# A nanobody against a Bacteroidales FeS cluster biogenesis protein

The target is the FeS cluster biogenesis domain-containing protein of a Bacteroidales bacterium.

Target sequence: MENHSTKTGGFRVSDQAAEKFKEIIDSMEERPAGVRIYNASGCCGASVQMELAEGLRPGEMEVDVEGVPFFVASDFLPELSPVTIDFTDGGFRLLGFHKSEGCCGGH

Starting nanobody, numbered sequentially along the chain: QVQLVESGGGLVQAGGSLRLSCAVSGRTDEVKGFGWFRQAPGKEREFVATIPWASTYKLYADSVKGRFTISRDTAKNMVFLQMNSLKIEDTALYYCAVAEKPDIFRLNMPEGYDYWGQGTQVTVSS

A model of the two together, with the target as the first chain:
Amino acid sequence: MENHSTKTGGFRVSDQAAEKFKEIIDSMEERPAGVRIYNASGCCGASVQMELAEGLRPGEMEVDVEGVPFFVASDFLPELSPVTIDFTDGGFRLLGFHKSEGCCGGH
Amino acid sequence: QVQLVESGGGLVQAGGSLRLSCAVSGRTDEVKGFGWFRQAPGKEREFVATIPWASTYKLYADSVKGRFTISRDTAKNMVFLQMNSLKIEDTALYYCAVAEKPDIFRLNMPEGYDYWGQGTQVTVSS
Repeated sequence: MENHSTKTGGFRVSDQAAEKFKEIIDSMEERPAGVRIYNASGCCGASVQMELAEGLRPGEMEVDVEGVPFFVASDFLPELSPVTIDFTDGGFRLLGFHKSEGCCGGH
Repeated sequence: QVQLVESGGGLVQAGGSLRLSCAVSGRTDEVKGFGWFRQAPGKEREFVATIPWASTYKLYADSVKGRFTISRDTAKNMVFLQMNSLKIEDTALYYCAVAEKPDIFRLNMPEGYDYWGQGTQVTVSS
């Protein structure tokens, strides 16, 4: 646990998003360790994805944000510094990230 | 490969109910998430409901929340959509979809799903 209560790991998670992450984690019969955020190779190159994580992988850091454990590759974590993860309109939103959007799935 | 077959569609009066079924076969051990989408004439395919993991977590489109219930029978590889209090605007071709590895960012998006059925028509009349 960090000595600081509200900011760890550089990126932020809104109250609404934190509540939804906890709801998802608590719904699982085999409780995951947290949420992995990663940069995935897609049809457009890099894209941000999130999955439930069973634990830390080599090259990752564990960061606790708003009571939610996140796992992020050490070399990717700085790119999330300006990011806020929000939950609105029935979906998660990644605010403040400006790369590789709109190519796959164009929605 | 995974195959999906929807059934249970039909003609129903407004206020009525229907239960859609989706039978999932093939390499089902690799499938994690199940969802329902629909497409009305002249509109894009839209999200209805999903169970993205083997869990109690369910996500619904705002337009159907409180009226529709998604459920699954893991032992039989079946997914269901109970539709109550049907409205004329619920008229659409309803698709079952599955995801091998749900992406939390795309639970309510067609792009988050890997395999699709051919759809079953639901028509709601006045």

Nothing here is measured in a laboratory: all structures and outcomes are computed predictions.

## The CDR3 loop and its neighbours

Trial 1 makes the changes R106L+N108W. Binder R106 only grazes target V48 and Q49, while N108 brushes target D89, G90 and G91. The binder with both changes is predicted to fall far short of the working design, here the starting sequence. It has no reliably modelled pose, so contacts cannot explain the loss.

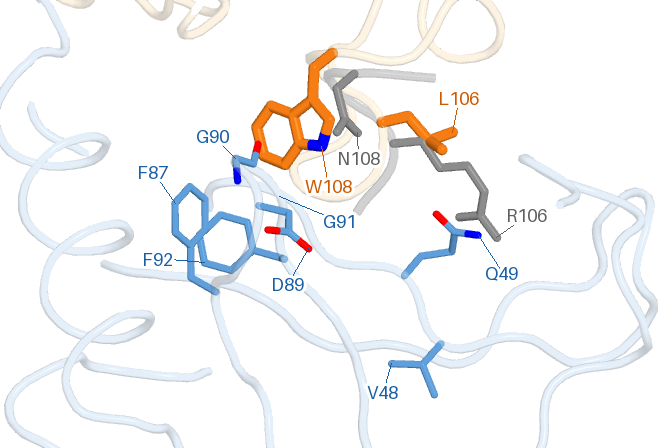
R106L+N108W near target V48, Q49 and D89 to F92, with old side chains gray, new ones orange and target residues blue. The close-ups each come from a single predicted structure, whose polar contacts are dashed; the discussion ignores those that don't recur across predictions.

Trial 2 introduces W53K+I104F. W53, in CDR2, rests against target I24, M28 and L52; I104 touches target M50, E51 and F92 and shares a backbone hydrogen bond with M50. The pair likely disfavors complex formation. The new pose is uncertain, and either a charge on a nonpolar patch or a bulkier residue 104 could be responsible.

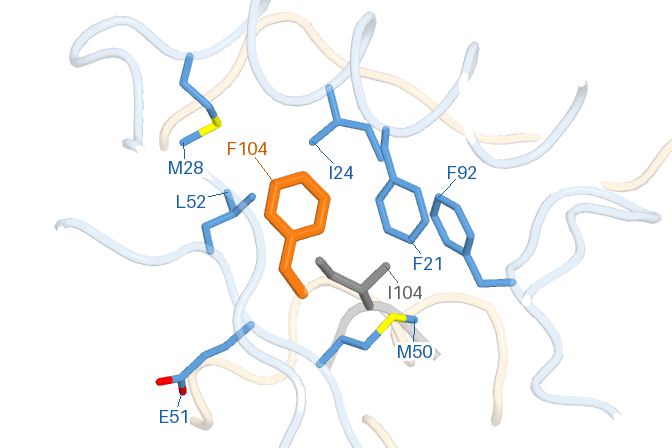
I104F among target F21, M50, E51, L52 and F92.

Trial 3 tests D103L. The aspartate lies against target Q49 and hydrogen-bonds to the backbone of target M50. With D103L included, the binder is expected to underperform the working design. Leucine still touches Q49 but has no polar side-chain group for the hydrogen bond. A new backbone bond between binder P102 and target L52 apparently does not compensate.

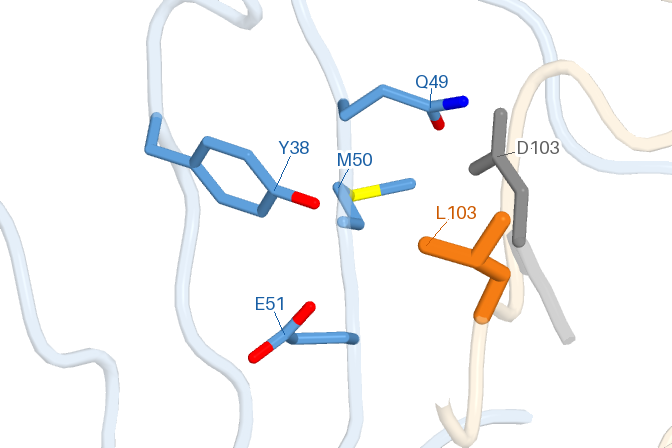
D103L beside target Y38, Q49, M50 and E51.

Trial 4, D103Y+F105Y, replaces that same aspartate and a phenylalanine spanning target V48 to M50 and F92 to L94. After these changes, the binder shows a predicted loss in affinity. Y103 keeps Q49 without the M50 hydrogen bond, and Y105 retains only M50, F92 and L94. Either deficit could matter.

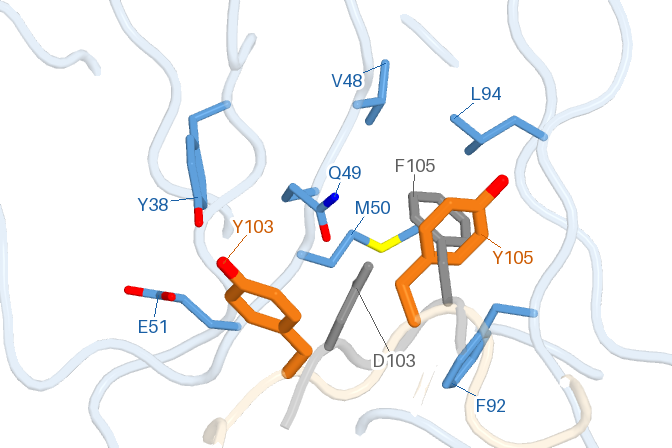
D103Y+F105Y with target Q49, M50, F92 and L94.

## CDR1, CDR2 and the target helix

Trial 5 makes K32E+A54R. K32, in CDR1, has no steady target contact, and A54, in CDR2, just reaches target M28. This variant is computed to be affinity-enhancing and becomes the working design. Neither new residue contacts the target consistently, so the contacts leave the gain unexplained, and neither change can take the credit alone.

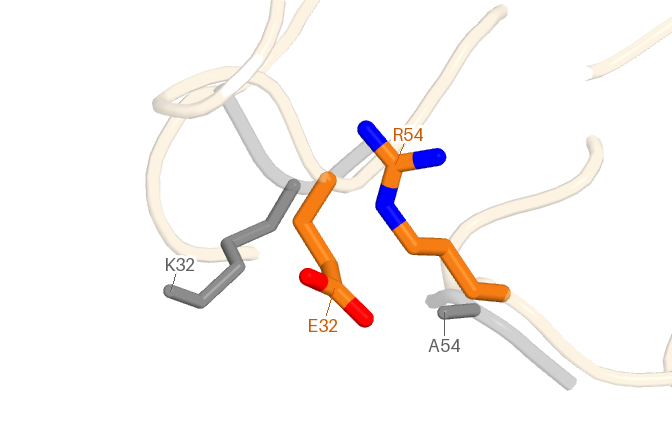
K32E+A54R, with no target residue close enough to be drawn.

Trial 6, Y57F, removes the hydroxyl from a ring lying on E23 and I24 of a target helix. The binder with Y57F is predicted to outbind the working design, and the change is kept. Phenylalanine preserves those contacts and adds target K20. Without a hydroxyl to solvate, the ring may settle more easily against the hydrocarbon portions of these side chains.

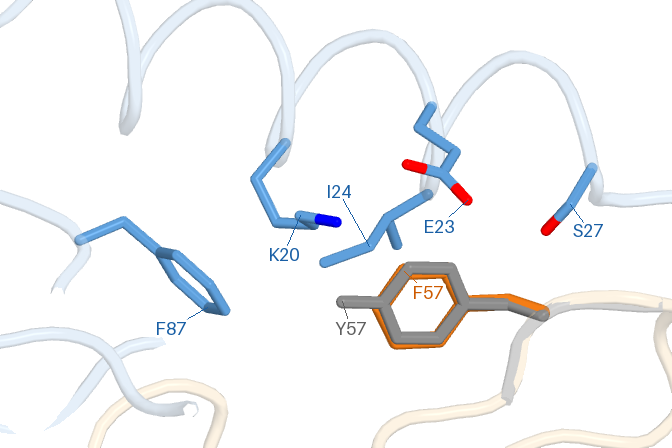
Y57F beside target K20, E23, I24 and S27.

Trial 7, F57R, puts arginine in place of the ring covering target K20, E23 and I24. It likely disfavors complex formation strongly. No dependable pose emerges. Although E23 offers an opposite charge, a flexible cation may be a poor substitute for a nonpolar ring next to I24 and the positive K20.

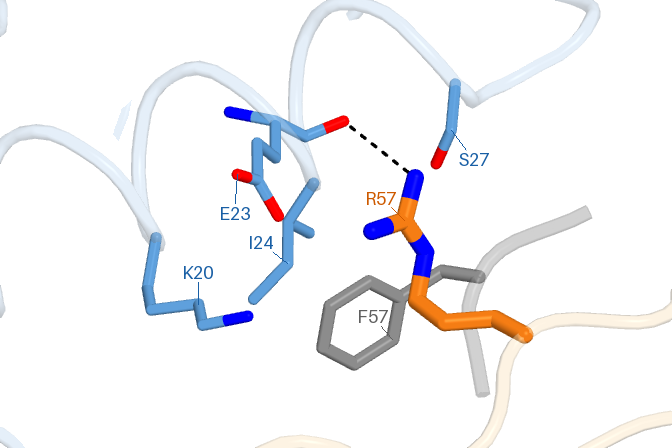
F57R near target K20, E23, I24 and S27.

Trial 8 combines F57I+I104Y. F57 covers the same helix patch, while I104 now sits among target V35, M50, E51, L52 and F92. As long as both changes are present, the binder is expected to trail the working design by a wide margin. I57 misses target K20. Y104 loses the M50 backbone bond and moves onto target I24, M28 and L52, while binder W53 leaves I24 and L52. The tyrosine may compete for the tryptophan's site, though this trial cannot separate the changes.

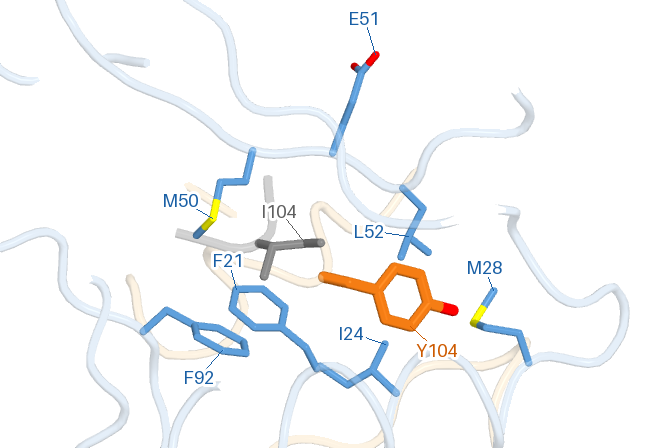
I104Y with target I24, M28, M50, L52 and F92.

## The target strand around M50

Trial 9 tests I104T, at the isoleucine nestled among target V35, M50, E51, L52 and F92. After I104T, the binder shows a large loss in predicted affinity. Threonine keeps the backbone pairing with M50 and adds a side-chain hydrogen bond to that backbone, but no longer reaches V35, E51 or L52. Nonpolar filling seems to be worth more here than an extra polar bond.

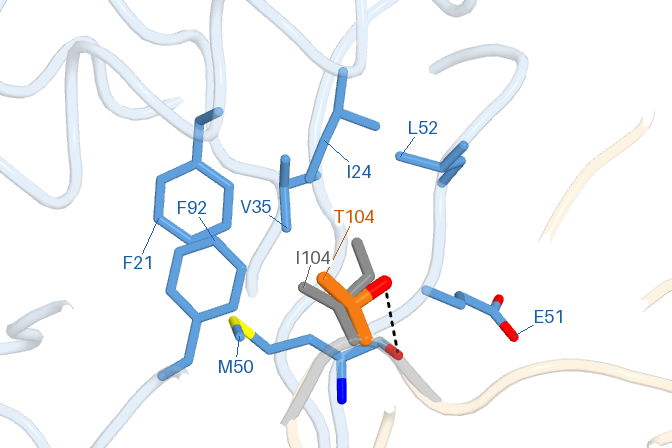
I104T among target V35, M50, E51, L52 and F92.

Trial 10, D103T, returns to the aspartate that touches target Q49 and bonds to the M50 backbone. The change is modelled as strongly affinity-reducing. Threonine hardly meets either residue, and binder R106 loses the hydrogen bond it makes to the backbone of target V48 in the working design. The aspartate may thus help position its neighbours in the loop.

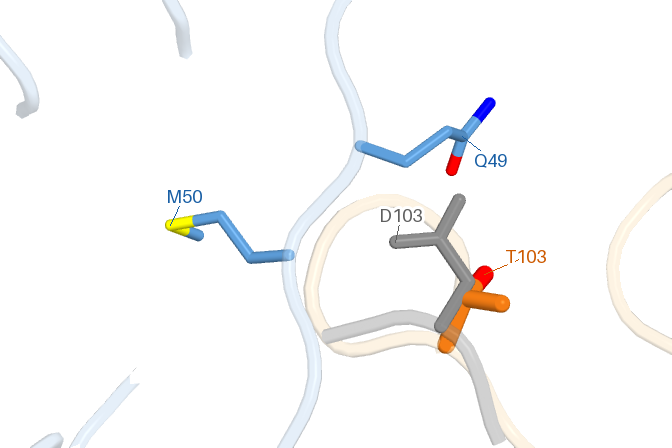
D103T beside target Q49 and M50.

Trial 11, D103G+R106L, replaces the side chains bonded to the target backbone at M50 and V48, respectively. The binder with this pair is predicted to underperform the working design greatly. The pose shifts: L106 lies against target Q49, M50 and F92, while binder W53 leaves target I24, M28 and L52. Directional hydrogen bonds plausibly set an alignment that new hydrophobic contacts cannot maintain.

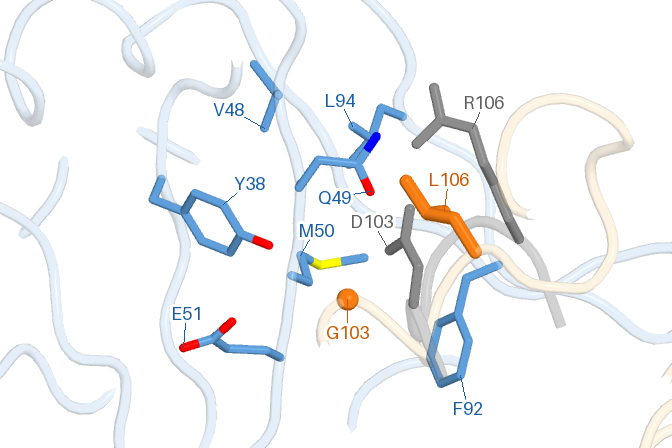
D103G+R106L with target V48, Q49, M50 and F92.

Trial 12 applies I104Y alone, replacing the isoleucine that pairs with target M50 and reaches V35 and L52. I104Y likely disfavors complex formation. Tyrosine touches target F21, M50, E51 and F92, but its backbone bonds to F92 instead, and binder D103 loses its hold on Q49 and M50. The ring seems too large for the original arrangement. The steeper loss in trial 8 suggests that F57I carries its own cost.

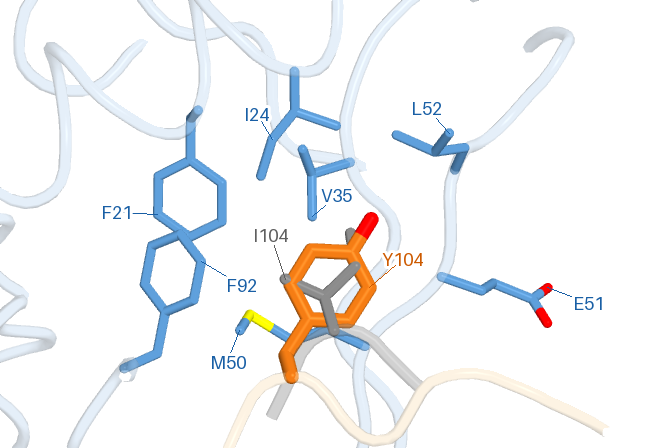
I104Y among target F21, V35, M50, L52 and F92.

Trial 13, D103N, turns the carboxylate that meets target Q49 and the M50 backbone into an amide. With D103N in place, the binder is expected to lag far behind the working design. Asparagine hydrogen-bonds to Q49 instead of M50, and the bond from binder R106 to target V48 disappears. Similar size appears insufficient, perhaps because a carboxylate is the stronger hydrogen-bond acceptor.

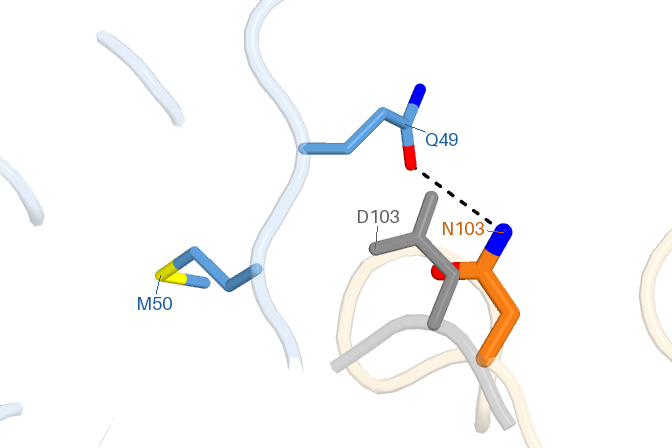
D103N beside target Q49 and M50.

## Side chains along the helix and strands

Trial 14 makes S55G. The serine hydrogen-bonds to target S27 and lies against S27 and M28. After S55G, the binder's computed affinity drops below that of the working design. Glycine only skims target S27 and E29. Binder R54 now touches E29 and binder T56 forms a backbone bond with S27, but these apparently cannot replace the serine's close fit.

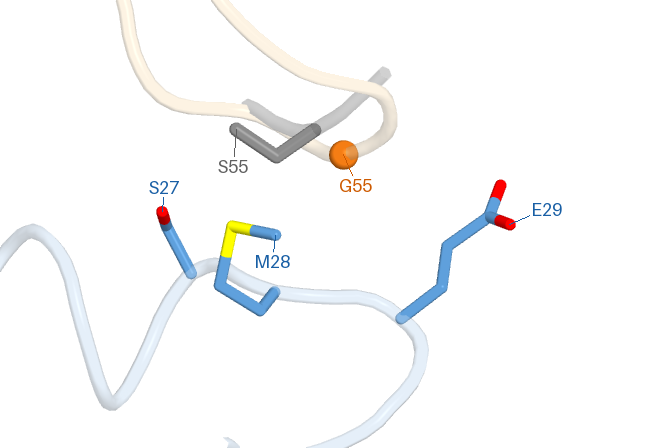
S55G near target S27, M28 and E29.

Trial 15, D103P, places proline where aspartate engages target Q49 and M50. This is predicted to be a sharply affinity-reducing change. Proline scarcely reaches Q49, and both the M50 hydrogen bond and the link from binder R106 to target V48 vanish. As with the other replacements here, the missing carboxylate is the likely cause.

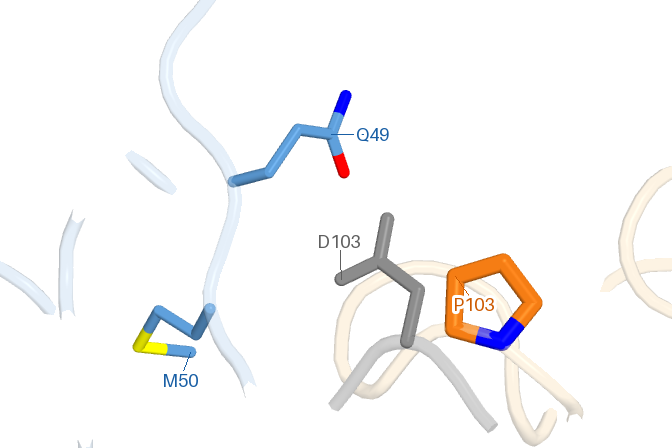
D103P beside target Q49 and M50.

Trial 16, F57L, exchanges the ring on target K20, E23 and I24 for a branched chain. The binder with F57L is expected to bind far more weakly than the working design. Leucine keeps E23 and I24 but misses K20. Hydrogen bonds from binder S55 to target S27, and from binder D103 and I104 to target M50, are lost, while contacts appear at target D89 and G90. The ring may help seat the whole nanobody.

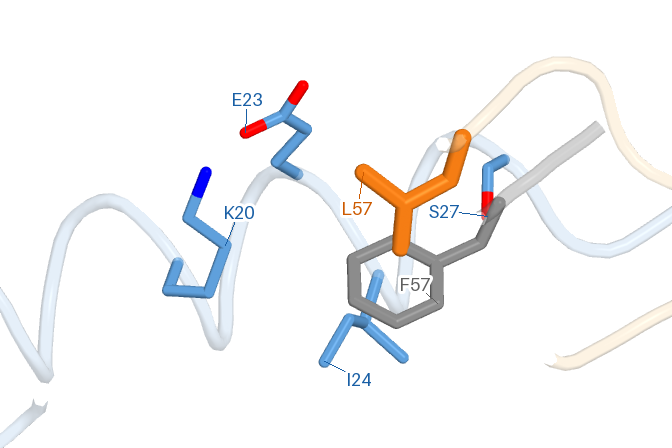
F57L beside target K20, E23, I24 and S27.

Trial 17 tests F105L, whose phenylalanine touches target M50, F92, R93 and L94 in the working design. F105L likely favors complex formation, and it is carried forward. Leucine gives up R93, keeps the others and adds target V48 and Q49. A compact, branched side chain may fit this largely nonpolar strand surface better than a flat ring.

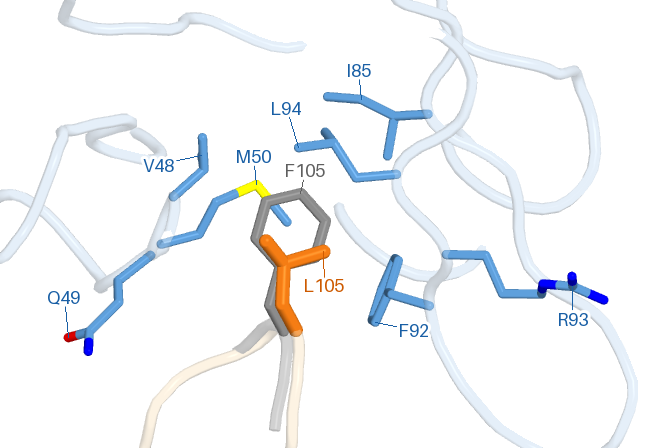
F105L among target V48, Q49, M50, F92, R93 and L94.

Trial 18, L105N, substitutes an amide for the leucine against target V48, Q49, M50, F92 and L94. As long as L105N is included, the binder is predicted to underperform the working design. Asparagine hydrogen-bonds to the V48 backbone but stays packed against only M50 and L94. The polar bond probably does not repay the lost hydrophobic contact.

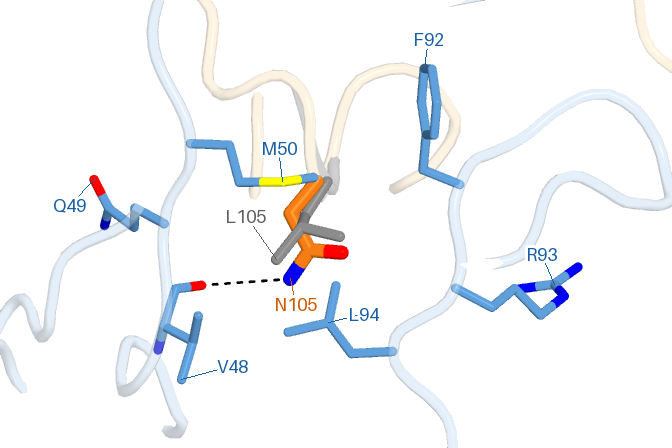
L105N with target V48, Q49, M50, F92 and L94.

## The interface as a whole

The best design carries K32E+A54R+Y57F+F105L. It is predicted to bind far better than the starting nanobody, and its interface is modelled with confidence.

Final sequence: QVQLVESGGGLVQAGGSLRLSCAVSGRTDEVEGFGWFRQAPGKEREFVATIPWRSTFKLYADSVKGRFTISRDTAKNMVFLQMNSLKIEDTALYYCAVAEKPDILRLNMPEGYDYWGQGTQVTVSS

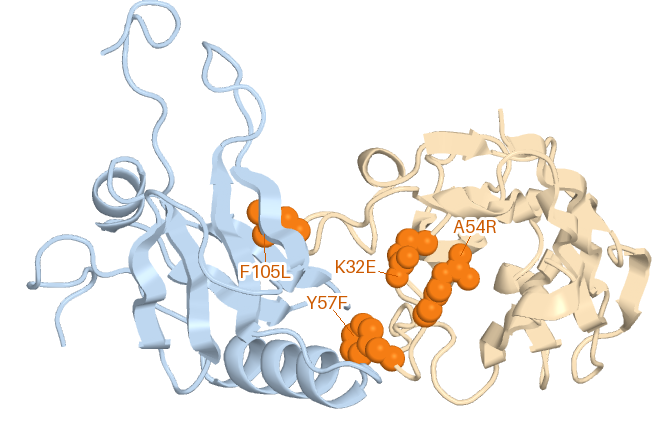
The final complex, with the target pale blue, the binder pale orange and side chains that differ from the start as orange spheres.

Along the target helix, the predictions favor phenylalanine at binder position 57, covering target K20, E23 and I24, over tyrosine, arginine or a branched chain. They prefer a hydrogen-bonding serine to glycine at 55. Binder W53 covers target I24, M28 and L52, though it is never changed alone, and K32E+A54R is favored as a pair without any steady contact.

Along the target strands, the predictions favor aspartate at binder position 103 to bond with the target M50 backbone, isoleucine at 104 to fill the neighbouring nonpolar site, and leucine at 105 against target V48, M50, F92 and L94. Binder R106 adds a hydrogen bond to the V48 backbone, although its contribution is not isolated. The predictions argue against replacing the carboxylate at 103, putting an aromatic ring at 104, or trading hydrophobic fit at 104 or 105 for another hydrogen bond.